Reading a minibinder interface one substitution at a time

The target is a putative pterin-4-alpha-carbinolamine dehydratase from bacteria.

Target sequence: MTKLSEEQISLALENLRGWHRQGDMLSKTFKLPDFPRAIAFVTQIGFLAEAAAHHPDIDIRYNKVTLALTTHDAGGLTDKDIALALAADEAIN

Starting minibinder sequence: EPEELLDIRIFRDGGNWYLKINYYDVEKGRMEEFVYRRADSEPGKPDKLLKKLFEFLKEYFKKQ

Backbone model:
């Protein structure tokens, strides 16, 4: 998988509202109405990640879910990270 | 606050996937850590972690 250039990342971020870039990682905290809905969201993310063969770090603090994305084998962000971030935004609805 | 007593983390480190849960054990009266680890090469990595999470939550809330 090919690491994205800085220009490619900048363009991708235009469609990723609320995602924070920190070096080689993208992260976003999703606030759900309650714990059951947070777990439901994480379950949906798990199925999407498995289908994509690409998995985020997941941190659950009751109703708040933080997803963190990077491609370890590429040493940075790839199209897989961008695609999964977009899928997560779509899933929250 | 429930969020202060239950933290759940799913992450990859050193070629392994981890499920780490920090929780208050009412029977022991203290914070405890549950850890489940799977190697990257093992089949069913993410859905196995989710299964362990649901099994833990079932037992955790049964005791409350």
């Amino acid at each position: 998988m090919t690491k994205l250039s800085e220009e490619q990342i900048s363009l991708a971020l235009e469609n990723l509202r609320g995602w924070h870039r920190q070096g080689d990682m993208l992260s976003k905290t999703f606030k759900l109405p309650d714990f059951p809905r947070a777990i439901a969201f994480v379950t949906q993310i798990g199925f999407l990640a498995e289908a994509a063969a690409h998995h985020p770090d997941i941190d659950i603090r009751y109703n708040k879910v933080t997803l963190a994305l990077t491609t370890h084998d590429a040493g940075g962000l790839t199209d897989k990270d961008i695609a999964l971030a977009l899928a997560a935004d779509e899933a929250i609805n | 606050e429930p969020e202060e007593l239950l933290d759940i983390r799913i992450f990859r480190d050193g070629g392994n996937w981890y499920l780490k849960i920090n929780y208050y054990d009412v029977e022991k009266g203290r914070m405890e850590e549950f850890v489940y680890r799977r190697a990257d090469s093992e089949p069913g990595k993410p859905d196995k972690l989710l299964k362990k999470l649901f099994e833990f939550l079932k037992e955790y809330f049964k005791k409350q």

All structures and binding outcomes here are computed, and none has been tested by experiment.

Does changing binder Glu3 to Asp improve predicted binding? This loop residue has no assignable contacts, because the starting design cannot be placed reliably on the target.

Result: No, predicted binding is worse. Placement stays uncertain with the shorter acid, so contacts cannot explain why. The starting sequence remains the working design.

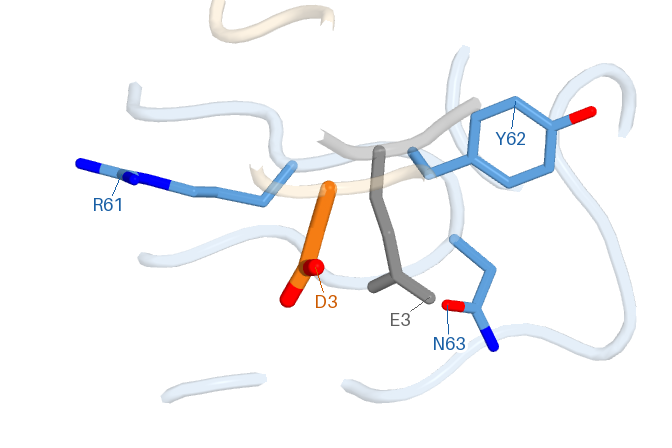
Binder Glu3 (gray) to Asp (orange), with target Arg61, Tyr62 and Asn63 (blue). The close-ups each come from a single predicted structure, whose polar contacts are dashed; the text counts only contacts that most of the models share.

How does Ile8 to Leu, in the binder's first strand, affect predicted affinity? The isoleucine's partners are likewise unknown.

Result: Predicted affinity decreases. Moving the side chain's branch point yields no dependable binding mode, and Ile8 stays.

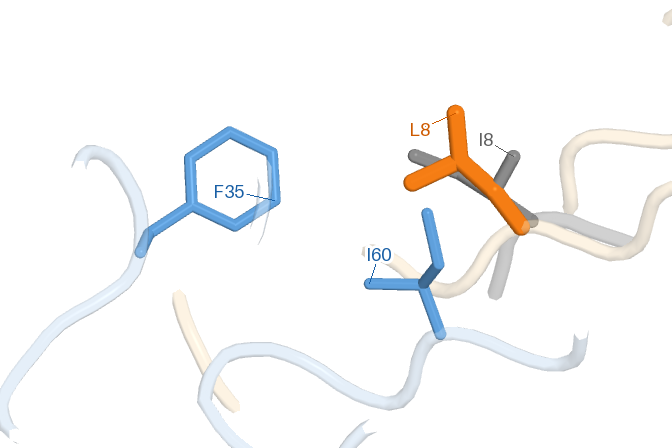
Binder Ile8 to Leu, with target Phe35 and Ile60.

Do Arg9 to Tyr and Ile10 to Tyr, in the same unplaced binder strand, together tighten or loosen the modelled complex?

Result: They loosen the modelled complex. This candidate also lacks a trustworthy position, leaving the cause open, and both substitutions are dropped.

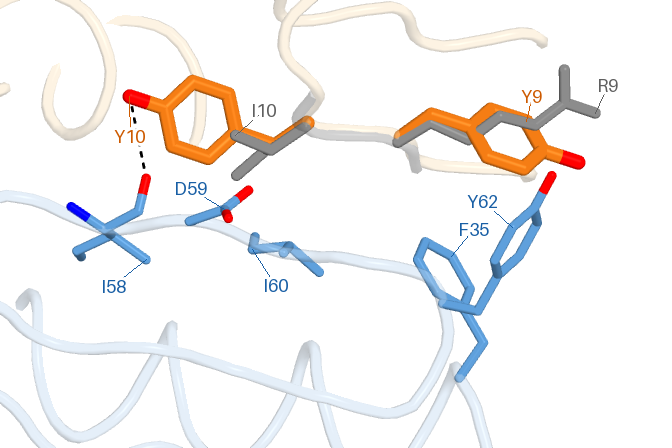
Binder Arg9 to Tyr and Ile10 to Tyr, the old binder overlaid on the new pose, with target Phe35, Ile58, Asp59, Ile60 and Tyr62.

Would Pro46 to Phe be worth keeping? The proline lies in the binder's helix and has no established partners.

Result: Yes, predicted binding improves greatly, and the binder now has a well-defined position. Phe46 rests against target Glu50, His55, Pro56 and Ile58, and its backbone hydrogen bonds to Glu50. The ring probably supplies an anchor, while removing proline frees a backbone NH. This candidate becomes the working design.

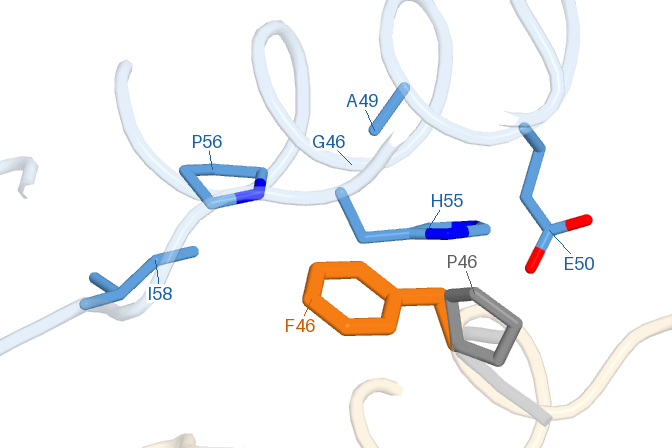
Binder Pro46 to Phe, with target Gly46, Ala49, Glu50, His55, Pro56 and Ile58.

Does binder Ile8 to Val improve predicted binding? The isoleucine now touches target Phe35 and Ile60, and shares a backbone hydrogen bond with Ile60.

Result: No, predicted binding is worse. Valine keeps both interactions with target Ile60 but, one carbon smaller, apparently cannot reach Phe35. Binder Ile10 and Phe46 also lose packing against target Ile58 and Pro56, respectively.

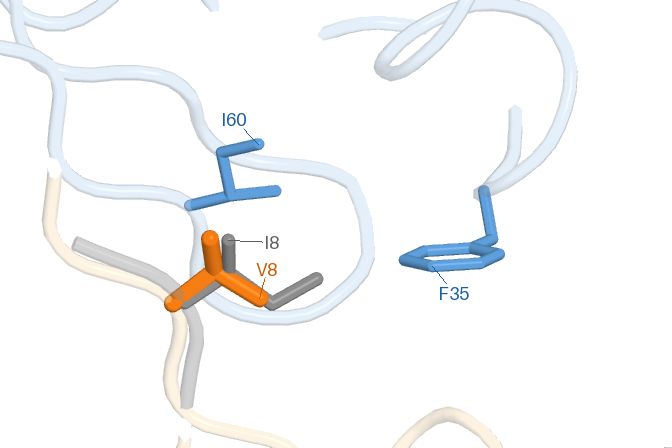
Binder Ile8 to Val, with target Phe35 and Ile60.

What happens to predicted affinity when binder Ile8, still against target Phe35 and Ile60, changes to Phe?

Result: Predicted affinity falls sharply, and the binder's placement becomes uncertain again. The ring may be too bulky for a space that isoleucine fills and valine underfills. Ile8 stays.

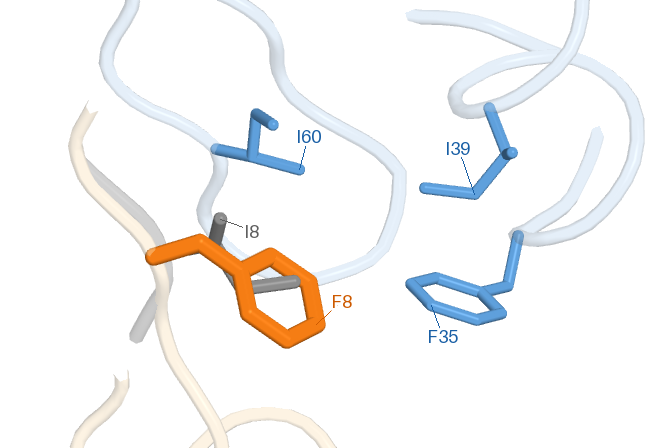
Binder Ile8 to Phe, with target Phe35, Ile39 and Ile60.

Does Glu4 to Met tighten or loosen the modelled complex? This binder loop glutamate leans on target Tyr62.

Result: It loosens the modelled complex considerably. Methionine finds no lasting partner, binder Glu3 leaves target Phe35, and binder Phe46 leaves target Pro56. Glutamate may help position the loop in a way that a hydrophobic side chain does not.

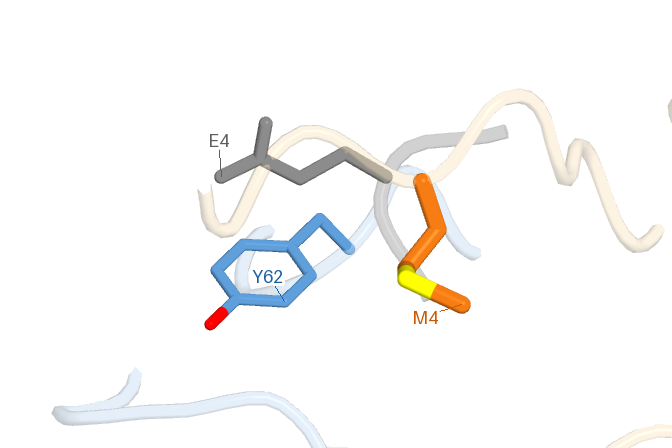
Binder Glu4 to Met, with target Tyr62.

Would Trp17 to Leu be worth adopting? From the binder's second strand, the tryptophan reaches target His55 and Pro56.

Result: No, predicted binding declines steeply. Leucine makes no persistent target contact, and binder Phe46 loses target Pro56. The broad indole seems both to cover this target loop and to support the phenylalanine.

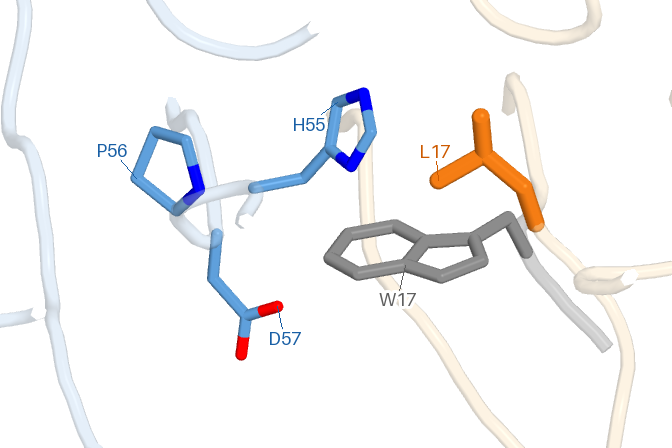
Binder Trp17 to Leu, with target His55, Pro56 and Asp57.

Do binder Arg9 to Lys and Lys45 to His together improve predicted binding? The strand arginine grazes target Ile58 and Asp59, while the helix lysine brushes target Glu50 and His55.

Result: No, predicted binding is much worse. Lys9 meets target Asp59 but sits near the positive Arg61, and His45 only skims target His55. Binder Pro2 gains target Tyr62, but binder Glu3 and Glu4 lose packing, and Phe46 loses its hydrogen bond. Charge repulsion may contribute, though neither substitution is tested alone.

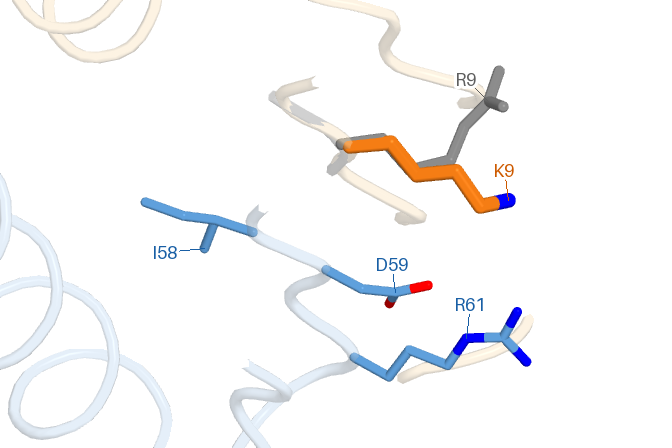
Binder Arg9 to Lys, with target Ile58, Asp59 and Arg61.

How does binder Phe46 to Leu affect predicted affinity? The phenylalanine contacts target Glu50, His55, Pro56 and Ile58.

Result: Predicted affinity decreases. Leucine touches target Gly46, Glu50 and His55 but misses Pro56 and Ile58. Its backbone bond to Glu50 survives and binder Asp47 adds another, while binder Arg12 loses one to target Asp57. An aromatic ring probably fills this site better, and Phe46 stays.

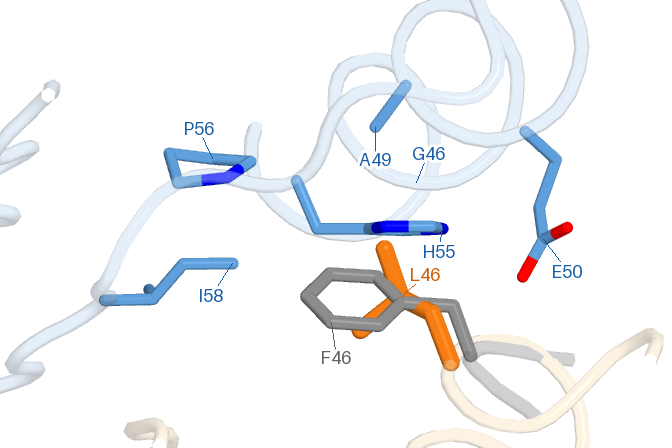
Binder Phe46 to Leu, with target Gly46, Ala49, Glu50, His55, Pro56 and Ile58.

Does Asp7 to His tighten or loosen the modelled complex? The aspartate, in the binder's first strand, lies against target Arg61 and forms a salt bridge with it.

Result: It tightens the modelled complex. Histidine stays against target Arg61 and hydrogen bonds to both it and Asp59. Bridging the pair, and removing a negative charge near Asp59, may outweigh losing the salt bridge and binder Phe46's contacts with target Glu50 and Pro56. His7 joins the working design.

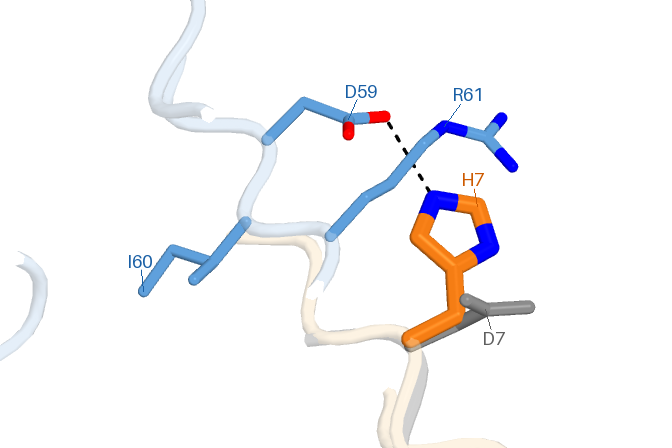
Binder Asp7 to His, with target Asp59, Ile60 and Arg61.

Would Leu6 to Arg be worth keeping? This binder loop leucine sits against target Phe35.

Result: No, predicted binding declines. Arginine makes only glancing contact with target Ile60, Arg61 and Tyr62. Although binder Pro2 and Leu5 move onto target Phe35, that ring seems better served by a hydrophobic residue at position 6.

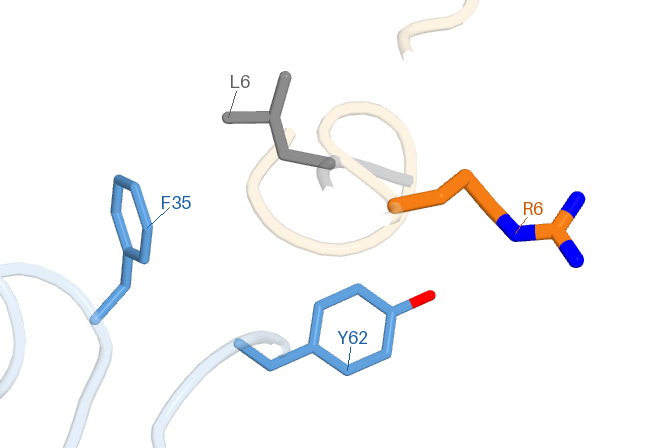
Binder Leu6 to Arg, with target Phe35 and Tyr62.

Do Lys45 to Phe and Asp47 to Leu, both in the binder's helix, improve predicted binding? The lysine just reaches target His55, and the aspartate has no regular partner.

Result: Yes, predicted binding improves. Phe45 lies against target His55, Leu47 meets target Phe47 and Glu50, and binder Leu50 gains target Gly46. Trading two charges for hydrophobic groups likely extends the buried surface, though the credit cannot be divided. Both enter the working design.

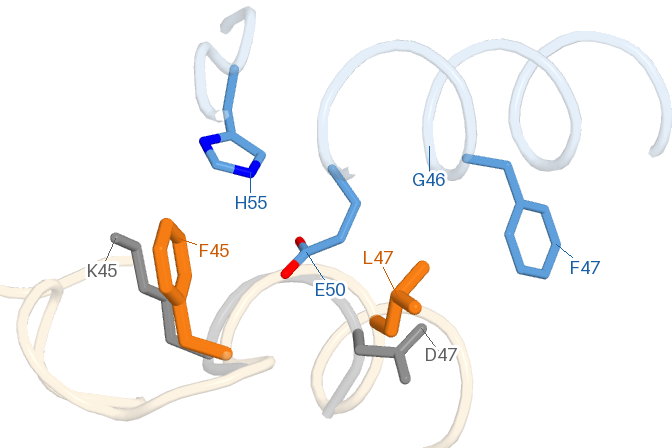
Binder Lys45 to Phe and Asp47 to Leu, with target Gly46, Phe47, Glu50 and His55.

What do binder Gly44 to Tyr and Phe45 to Arg do to predicted affinity? The loop glycine grazes target Glu50, and the phenylalanine rests on target His55.

Result: There is no discernible effect on predicted affinity. Tyr44 settles against target Glu50, but Arg45 hardly reaches His55, and binder Leu50 loses target Gly46. Gains and losses may cancel, and the working design is unchanged.

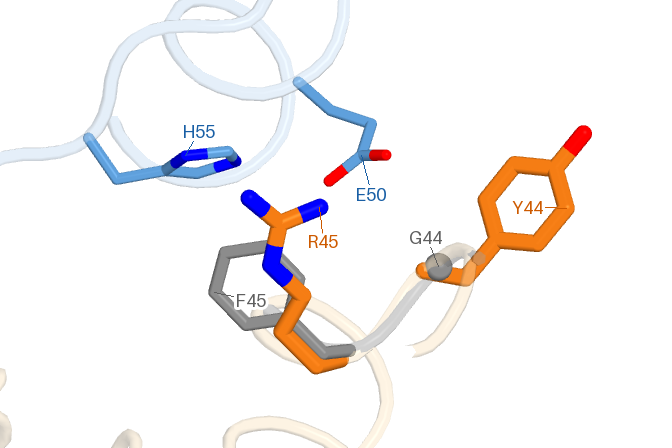
Binder Gly44 to Tyr and Phe45 to Arg, with target Glu50 and His55.

Does Leu57 to Glu tighten or loosen the modelled complex? This leucine in the binder's helix touches target Phe35 and Ile39.

Result: It loosens the modelled complex. Glutamate touches the same residues, so the likely cost is a charge against a hydrophobic patch. The binder's opening loop also rearranges its contacts, with Glu3 and Glu4 both leaving target Tyr62.

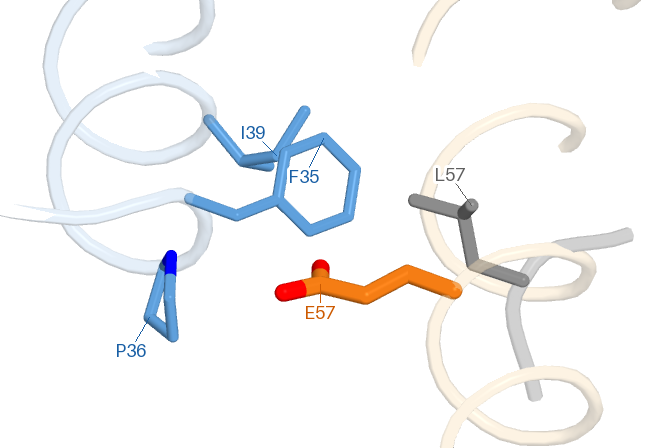
Binder Leu57 to Glu, with target Phe35, Pro36 and Ile39.

Would binder Phe46 to Tyr be worth adopting? The phenylalanine currently contacts target Gly46, His55 and Ile58.

Result: Not especially; predicted binding barely changes. Tyrosine keeps target Gly46 and His55, trades Ile58 for Pro56, and hydrogen bonds to the Pro56 backbone. That bond may only repay the cost of taking the hydroxyl out of water. Phe46 stays.

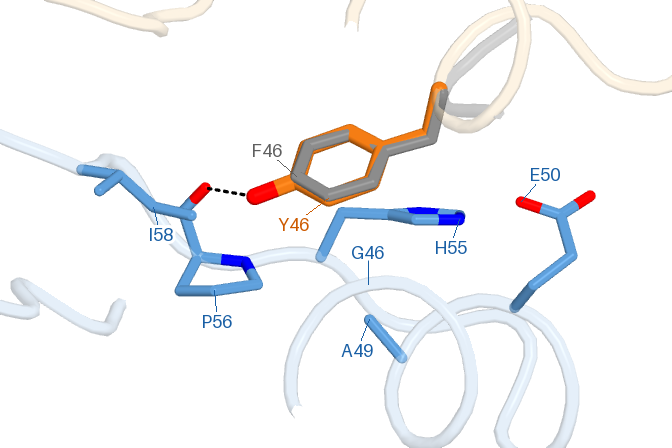
Binder Phe46 to Tyr, with target Gly46, Ala49, Glu50, His55, Pro56 and Ile58.

Do binder His7 to Gln and Trp17 to Gln improve predicted binding? The histidine hydrogen bonds to target Asp59 and Arg61, and the tryptophan covers target His55 and Pro56.

Result: No, predicted binding is worse. Gln7 touches target Arg61 without either hydrogen bond, Gln17 has no stable partner, and binder Glu3 and Glu4 lose packing. Either substitution could be responsible, and neither is kept.

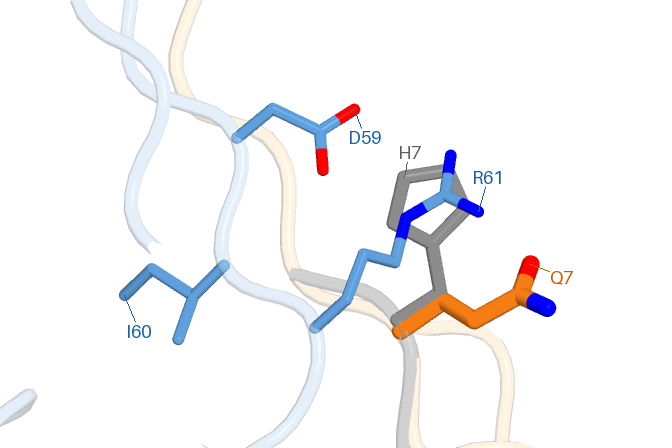
Binder His7 to Gln, with target Asp59, Ile60 and Arg61.

How does Ile10 to Val affect predicted affinity? This residue in the binder's first strand pairs its backbone with that of target Ile58.

Result: Predicted affinity is about the same. Valine keeps the hydrogen bond, while binder Phe46 gains target Ala49 and binder Leu50 loses target Gly46. A backbone interaction plausibly tolerates either strand-favoring side chain. Ile10 stays.

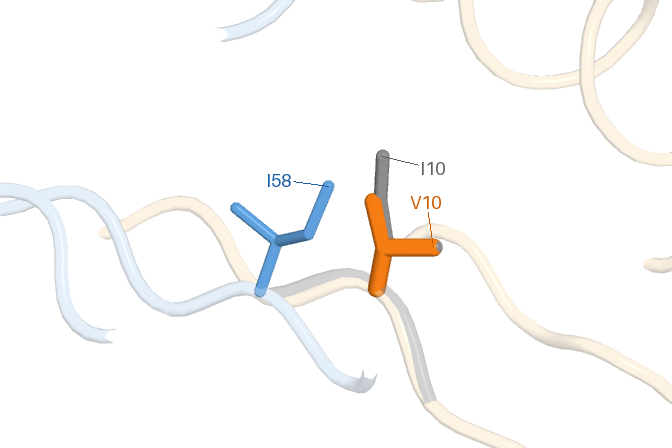
Binder Ile10 to Val, with target Ile58.

The best design overall carries Asp7 to His, Lys45 to Phe, Pro46 to Phe and Asp47 to Leu. It has a confidently modelled interface and is predicted to bind far better than the start.

Final sequence: EPEELLHIRIFRDGGNWYLKINYYDVEKGRMEEFVYRRADSEPGFFLKLLKKLFEFLKEYFKKQ

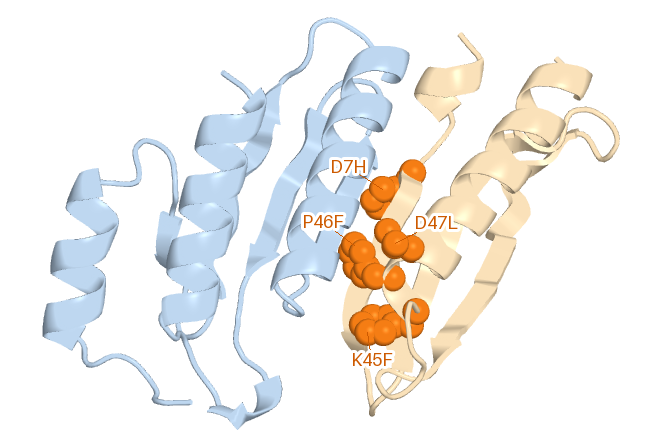
The whole final complex, with the target pale blue, the binder pale orange and side chains that differ from the start as orange spheres.

The predictions favor a binder that pairs a strand with the target's, through backbone bonds from binder positions 8 and 10 to target Ile60 and Ile58. Isoleucine fits best among the residues tried at 8, while 10 also accepts valine. Beside them, histidine at 7 suits target Asp59 and Arg61.

Around this strand, they favor an aromatic anchor at binder position 46, either Phe or Tyr, and tryptophan at 17 over target His55 and Pro56, with the hydrophobic pair Phe45 and Leu47 extending the helix contact. The target patch around Phe35 and Ile39 takes hydrophobic cover from binder Leu6, Phe54, Leu57 and Phe61, and binder Glu4 is best left against target Tyr62. They disfavor arginine at 6 or glutamate at 57 facing that patch, a smaller or much larger residue at 8, methionine at 4, and loss of the aromatic rings at 17 and 46.